User: What is the target, and where does the binder sit?

Reply: It is a type III pantothenate kinase from Bacillaceae. The binder, a nanobody, sits on a largely helical patch with a short loop. Every structure and outcome here is a prediction, untested by experiment.

User: The target is: MLLAMDIGNTTISTGLYRDQKRVFEWVIQTDYDKTVDEYGVLLGQLFMMNGQLIDEVTDVMVSSVVPPLDDPIRRMFIRYFKVDPVFVGPGVKTGLNILADNPREVGSDRISNAVGALAVYEAPFIIVDFGTATTFCYVNESRQYAGGVIAPGMGIAMEALYDKASKLPKIDLAGTETVIGRNTTEAMRSGYLYGYVGQVEGIVGRINHEIGTSATVIATGEHAELLADYSRVIDHVHPHLTLDGLHVLHSKQQQ

The starting nanobody is: QVQLQESGGGLVQAGGSLRVSCAASGRTSSIIVMAWFRQAPGKEREFLAAMTRGGITAYGDSVRGRFTISRDYAKNSVDLQLDGLRPEDTAVYYCAALVLDEDDEGRFFVDYWGQGTQVTVSS

Predicted starting complex, target first:
Amino acid sequence: MLLAMDIGNTTISTGLYRDQKRVFEWVIQTDYDKTVDEYGVLLGQLFMMNGQLIDEVTDVMVSSVVPPLDDPIRRMFIRYFKVDPVFVGPGVKTGLNILADNPREVGSDRISNAVGALAVYEAPFIIVDFGTATTFCYVNESRQYAGGVIAPGMGIAMEALYDKASKLPKIDLAGTETVIGRNTTEAMRSGYLYGYVGQVEGIVGRINHEIGTSATVIATGEHAELLADYSRVIDHVHPHLTLDGLHVLHSKQQQ
Amino acid sequence: QVQLQESGGGLVQAGGSLRVSCAASGRTSSIIVMAWFRQAPGKEREFLAAMTRGGITAYGDSVRGRFTISRDYAKNSVDLQLDGLRPEDTAVYYCAALVLDEDDEGRFFVDYWGQGTQVTVSS
């Protein structure tokens, strides 16, 4: 069984893969202060409480954009799972041509998303990932990672508004039937929903203009389903794309 | 070194109830989660229920509401009450424990299994 782990700045996502299929997934908060033993016990409990067995894990693939956690998480897997994890980075076969000025600057999560998407969808495409940041990754018709866009994530933006505005309530992203709100809650909900949909549409539109064609748009990350319901440009929602990408990367190492 | 012994299996009529028990011995202070699984002939092992050392419980989807996991502190055992039994519940019922062990290199996990107890539900 493969364990795939996506260490993000806000959350750590884990997927278990058996017989080429994701059989389990869960999400925990990213905790920069948690020790090797605290992560080990947490994962051990999560395994057994979901009926999964530690000793059935034979391989671990990790995407990390949080360097301070790399060593603790590696030591945790070696110690508690007796598996030396493979971290996506130099020396890992990706099959992905990266056209960026410095390919090493492209985060392992974006590499994993591109690899996962190339296994399922026809290039060219744009991957929109609604994480801590909202990222747009363009893969061209030659199946090359050609660059992207990084914007503040929805969670960061909504939290910043709540923290800085003394009179505004804390609200969640949700659907609405009208644009013009008649009270503060309705106005904020509308601004979040249509603002973030508008950001996606505006950025995708500019990418399509620059490349001279319309790329397929694949959305992943938090609220992707909701935003896709209100978007005219999102063609597919692919939950767990980063984890599926790690599974594909693992398969490439077995060749 | 942990040893698990299941008991309480047997034959029961459909709609009936049964209680299976898992007694733990050896270094039981190292157990962090105890769980129940079952396996019918020709089928994959199925998760039924688990309990942490602190008493937090979880259940598999197929048995939620019919089975209840509990701890007997006097016997140092974890029991599974099986209610509303059906012929498809016929299986060998296994106790498992996630144990935190330690060697010169540090801490690590070990899974321990009982030998199983047969539960047979007649139609």

Numbering runs sequentially along each chain. In CDR3, Phe109 rests against the target's Gly40, Gly44, Ile54 and Tyr80. Does F109D favour or disfavour complex formation?

Reply: It is predicted to disfavour it, so the starting design remains the current lead. No reliable pose emerges. The glycines probably leave a shallow hollow that suits a flat, nonpolar ring, whereas burying a charge there is costly.

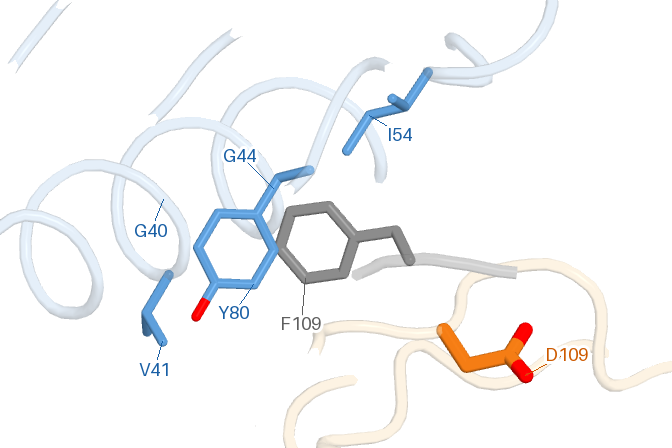
F109D is shown with target Gly40, Val41, Gly44, Ile54 and Tyr80, with the old side chain gray, the new orange and target residues blue. These views use one predicted model apiece and draw its polar contacts as dashes; a bond that most other predictions lack is treated as absent in the text.

User: In CDR2, Thr52 contacts target Met49, and Ile56 just grazes it. How does T52N+I56W bind compared with the current lead?

Reply: It is predicted to bind more tightly and becomes the current lead. Asn52 hydrogen-bonds to target Gln45, while Trp56 and the binder's Val33 meet target Met49. Either the polar bond or fuller cover of the methionine could help; neither swap can be credited alone.

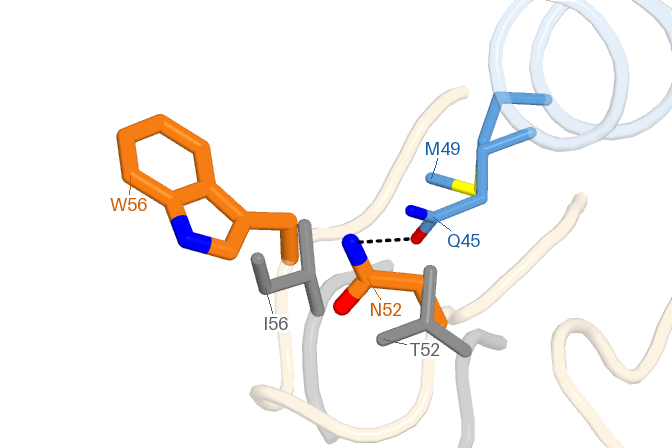
T52N+I56W is shown with target Gln45 and Met49.

User: Ile32 in CDR1 lies against target Gln45. What does I32L do to affinity?

Reply: It raises predicted affinity, and the swap is kept. Leu32 touches the same glutamine, so the contacts don't explain the gain. Branching farther from the backbone may ease the fit.

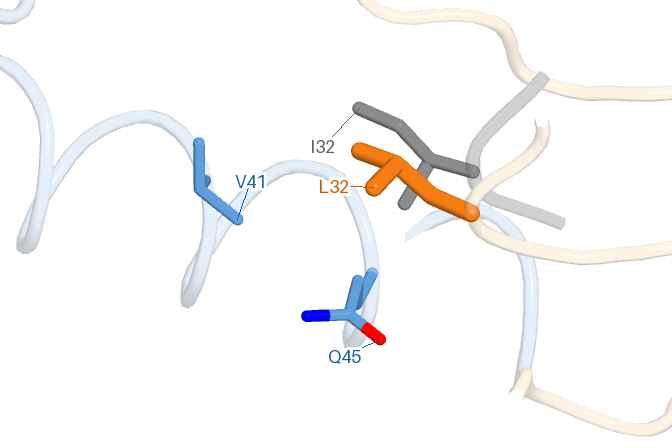
I32L is shown with target Val41 and Gln45.

User: The binder's Met51 skims target Met49, while its Arg107 forms a salt bridge with target Asp37 and touches Tyr80. Is complex formation favoured by M51I+R107L?

Reply: Predicted formation is about the same, so neither swap is kept. Ile51 still only skims the methionine, and Leu107 lies against target Asp37 and Tyr80. Packing may make up for the lost salt bridge, though the paired swap clouds this.

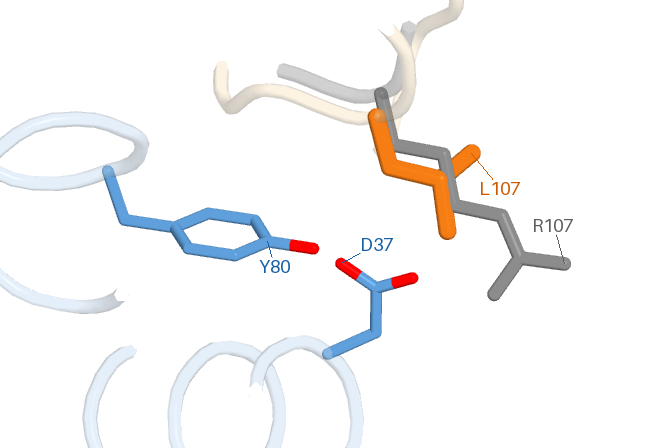
R107L is shown with target Asp37 and Tyr80.

User: In the current lead's model, Asn52 sits against target Met49. How does the N52I design compare?

Reply: It is expected to bind far more weakly and is dropped. Ile52 still meets target Met49, and the binder's Phe47 gains contact there, so the contacts offer no clear cause. This spot may prefer a polar amide to a branched hydrocarbon.

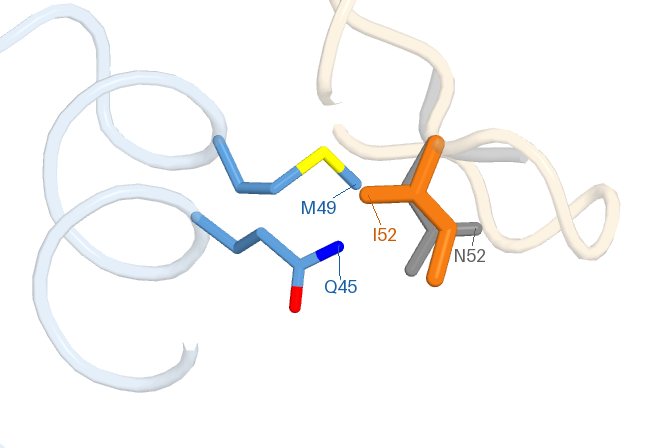
N52I is shown with target Gln45 and Met49.

User: The binder's Leu32 touches target Gln45, and Leu98 in CDR3 touches target Gly44 and Met48. What happens to affinity with L32V+L98I?

Reply: Computed affinity falls sharply, and both leucines stay. The design has no dependable pose. Both new side chains branch next to the backbone, which may fit poorly against the helix, but either could be responsible.

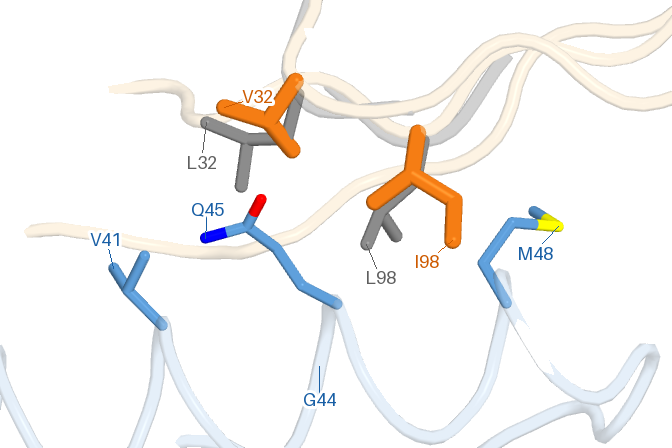
L32V+L98I is laid onto the earlier design's pose, with target Val41, Gly44, Gln45 and Met48.

User: Ala35 in CDR1 touches target Met48. Does A35G favour the complex?

Reply: The prediction disfavours it, so alanine stays. Gly35 makes no lasting contact, although the binder's Ala50 and Phe108 pick up target Met48 and Lys82, respectively. Removing the methyl probably leaves a gap or loosens the backbone.

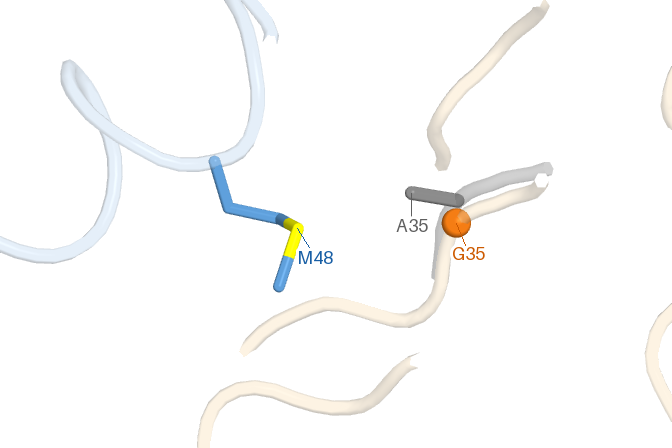
A35G is shown with target Met48.

User: The binder's Trp56 now only brushes target Met49, while its Leu98 meets target Gly44 and Met48. How does W56I+L98F bind by comparison?

Reply: Much more weakly, by prediction, so the current lead stands. No convincing pose is found. Since the starting design accommodates Ile56, crowding by the Phe98 ring is the likelier cause, though that swap isn't tested alone.

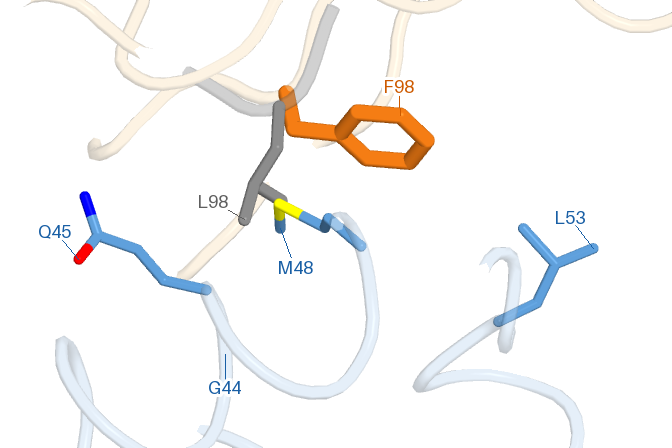
L98F is shown with target Gly44, Gln45, Met48 and Leu53.

User: Ala50 in CDR2 rests on target Met49. Tell me what A50S does to affinity.

Reply: It lowers modelled affinity and is set aside. Ser50 keeps the contact and adds a hydrogen bond to that methionine's backbone. The bond may not repay the cost of stripping water from a hydroxyl in nonpolar surroundings.

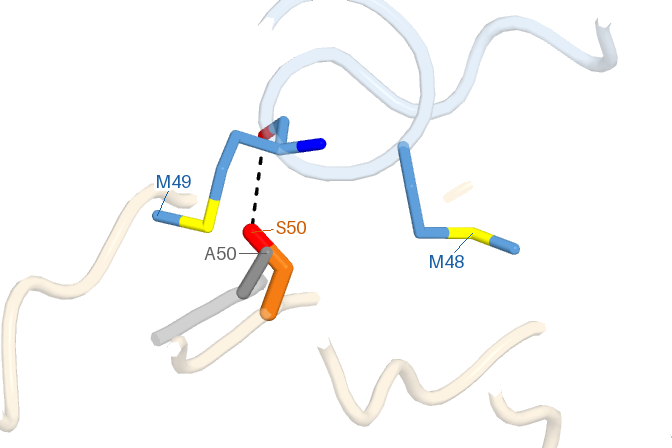
A50S is shown with target Met48 and Met49.

User: The binder's Arg107 pairs with target Asp37 and leans on Tyr80. Is the complex favoured or disfavoured by R107V?

Reply: Disfavoured in the prediction, so arginine remains. Val107 touches only target Tyr80. The earlier leucine design also lacks the salt bridge, yet reaches target Asp37 and holds level, so length may matter more than charge.

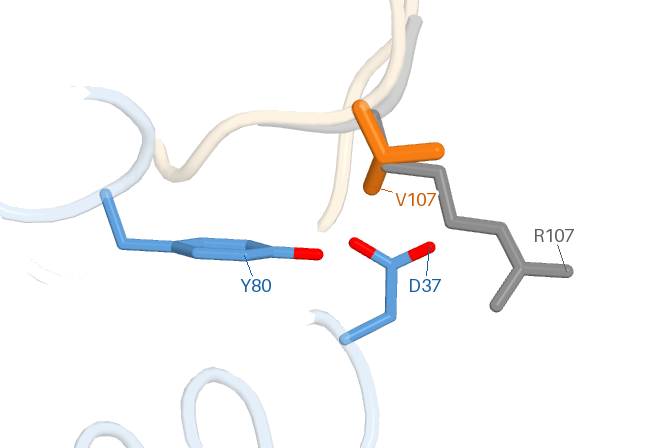
R107V is shown with target Asp37 and Tyr80.

User: Ala58 in CDR2 contacts target Met49. How does A58W bind relative to the current lead?

Reply: Its predicted binding is far weaker, and the swap is discarded. The nanobody can't be placed with confidence. Tryptophan probably overfills a space suited to a methyl group.

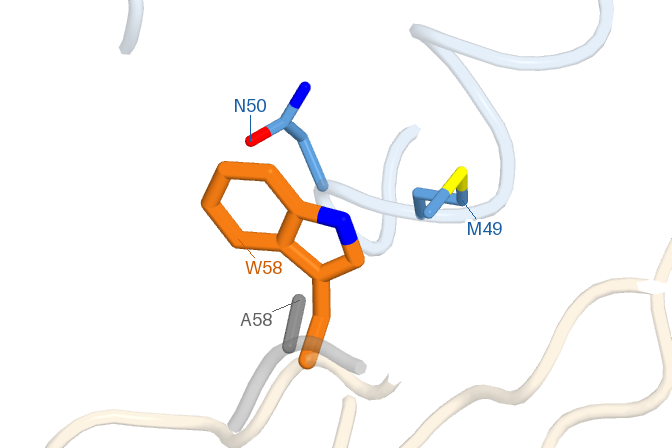
A58W is shown with target Met49 and Asn50.

User: Val33 in CDR1 touches target Gln45, Met48 and Met49. What does V33Y do to affinity?

Reply: It greatly lowers expected affinity, so valine stays. There is no trustworthy pose to inspect, but a large ring among three close neighbours would plausibly push the surfaces apart.

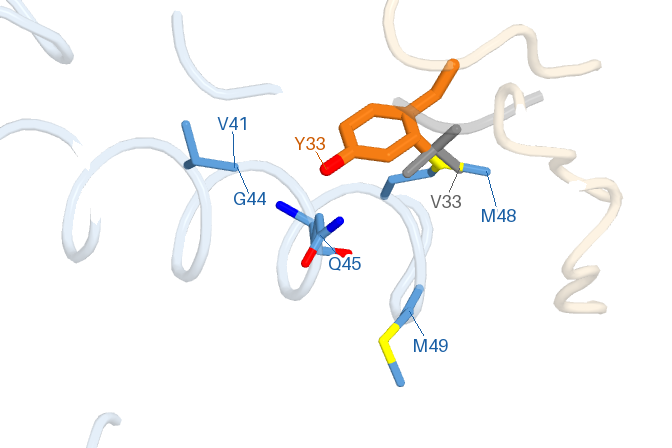
V33Y is shown with target Val41, Gly44, Gln45, Met48 and Met49.

User: The binder's Asn52 meets target Met49, and its Phe109 covers target Gly40, Val41, Gly44, Ile54 and Tyr80. Does N52S+F109S favour complex formation?

Reply: It is predicted to disfavour it strongly, and neither swap is kept. Ser52 still meets the methionine, but Ser109 has no stable contact. The binder's Arg107 loses target Tyr80, while its Leu32, Leu98 and Phe108 gain target Val41, Gln45 and Tyr80, respectively. Losing the ring probably hurts, as with F109D, though Ser52 may contribute.

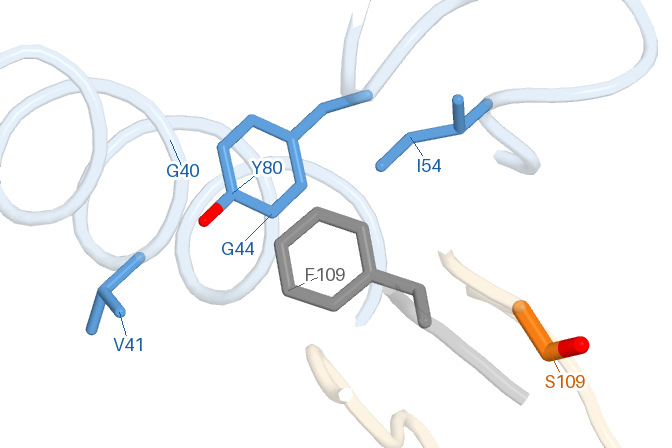
F109S is shown with target Gly40, Val41, Gly44, Ile54 and Tyr80.

User: Asp111 in CDR3 sits near target Asp55, also negatively charged. How does D111Y bind compared with the current lead?

Reply: It is modelled to bind more tightly and becomes the current lead. Tyr111 lies against target Met48, Leu53 and Ile54 and hydrogen-bonds to the Ile54 backbone, while the binder's Phe37 loses touch with target Met48. The gain likely combines relief of charge repulsion with new nonpolar contact and the hydrogen bond.

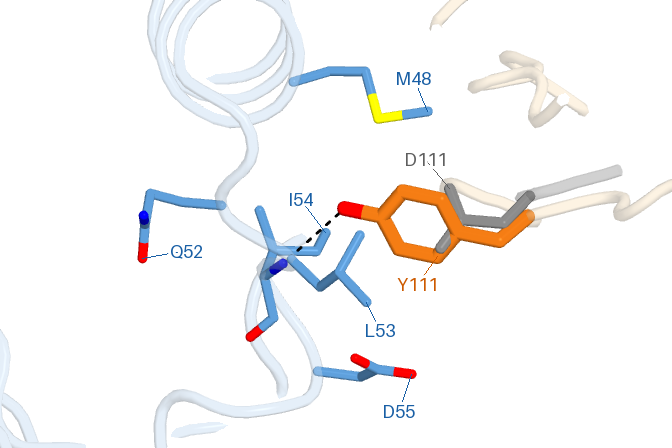
D111Y is shown with target Met48, Gln52, Leu53, Ile54 and Asp55.

User: Which design is best overall?

Reply: The one carrying I32L+T52N+I56W+D111Y. Its predicted binding is far better than the starting design's, and its interface is modelled with confidence.

Its sequence is: QVQLQESGGGLVQAGGSLRVSCAASGRTSSILVMAWFRQAPGKEREFLAAMNRGGWTAYGDSVRGRFTISRDYAKNSVDLQLDGLRPEDTAVYYCAALVLDEDDEGRFFVYYWGQGTQVTVSS

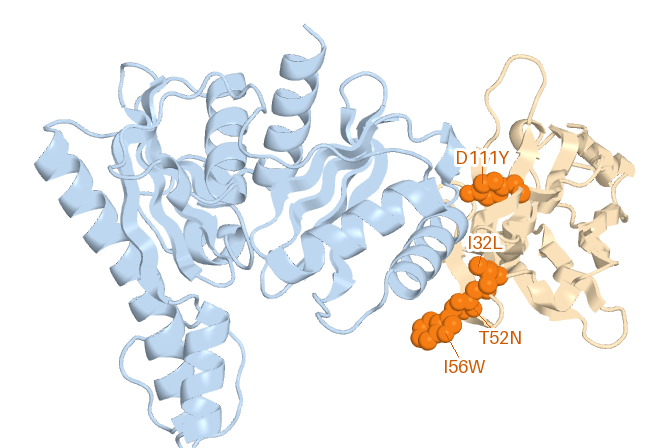
The final complex is shown with the target pale blue, the binder pale orange and side chains that differ from the start as orange spheres.

User: What does this target want from a binder?

Reply: The predictions favour closely fitted, mostly nonpolar cover of target Met48 and Met49, supplied by the binder's small Val33, Ala35, Ala50 and Ala58. In CDR3, they favour leucine at 98, an aromatic ring at 109 over target Gly40 and Gly44, a long side chain at 107, and tyrosine at 111 beside target Leu53 and Ile54. Framework Phe37, Phe47 and Trp113 line the target's loop, though no swap tests them. Leucine is preferred at binder position 32, and Asn52 with Trp56 helps as a pair, although neither is a clear contact in the final model.

In the binder, the predictions argue against large rings at 33 and 58, glycine at 35, serine at 50, isoleucine at 52, small polar residues at 109 and, probably, a negative charge near target Asp55.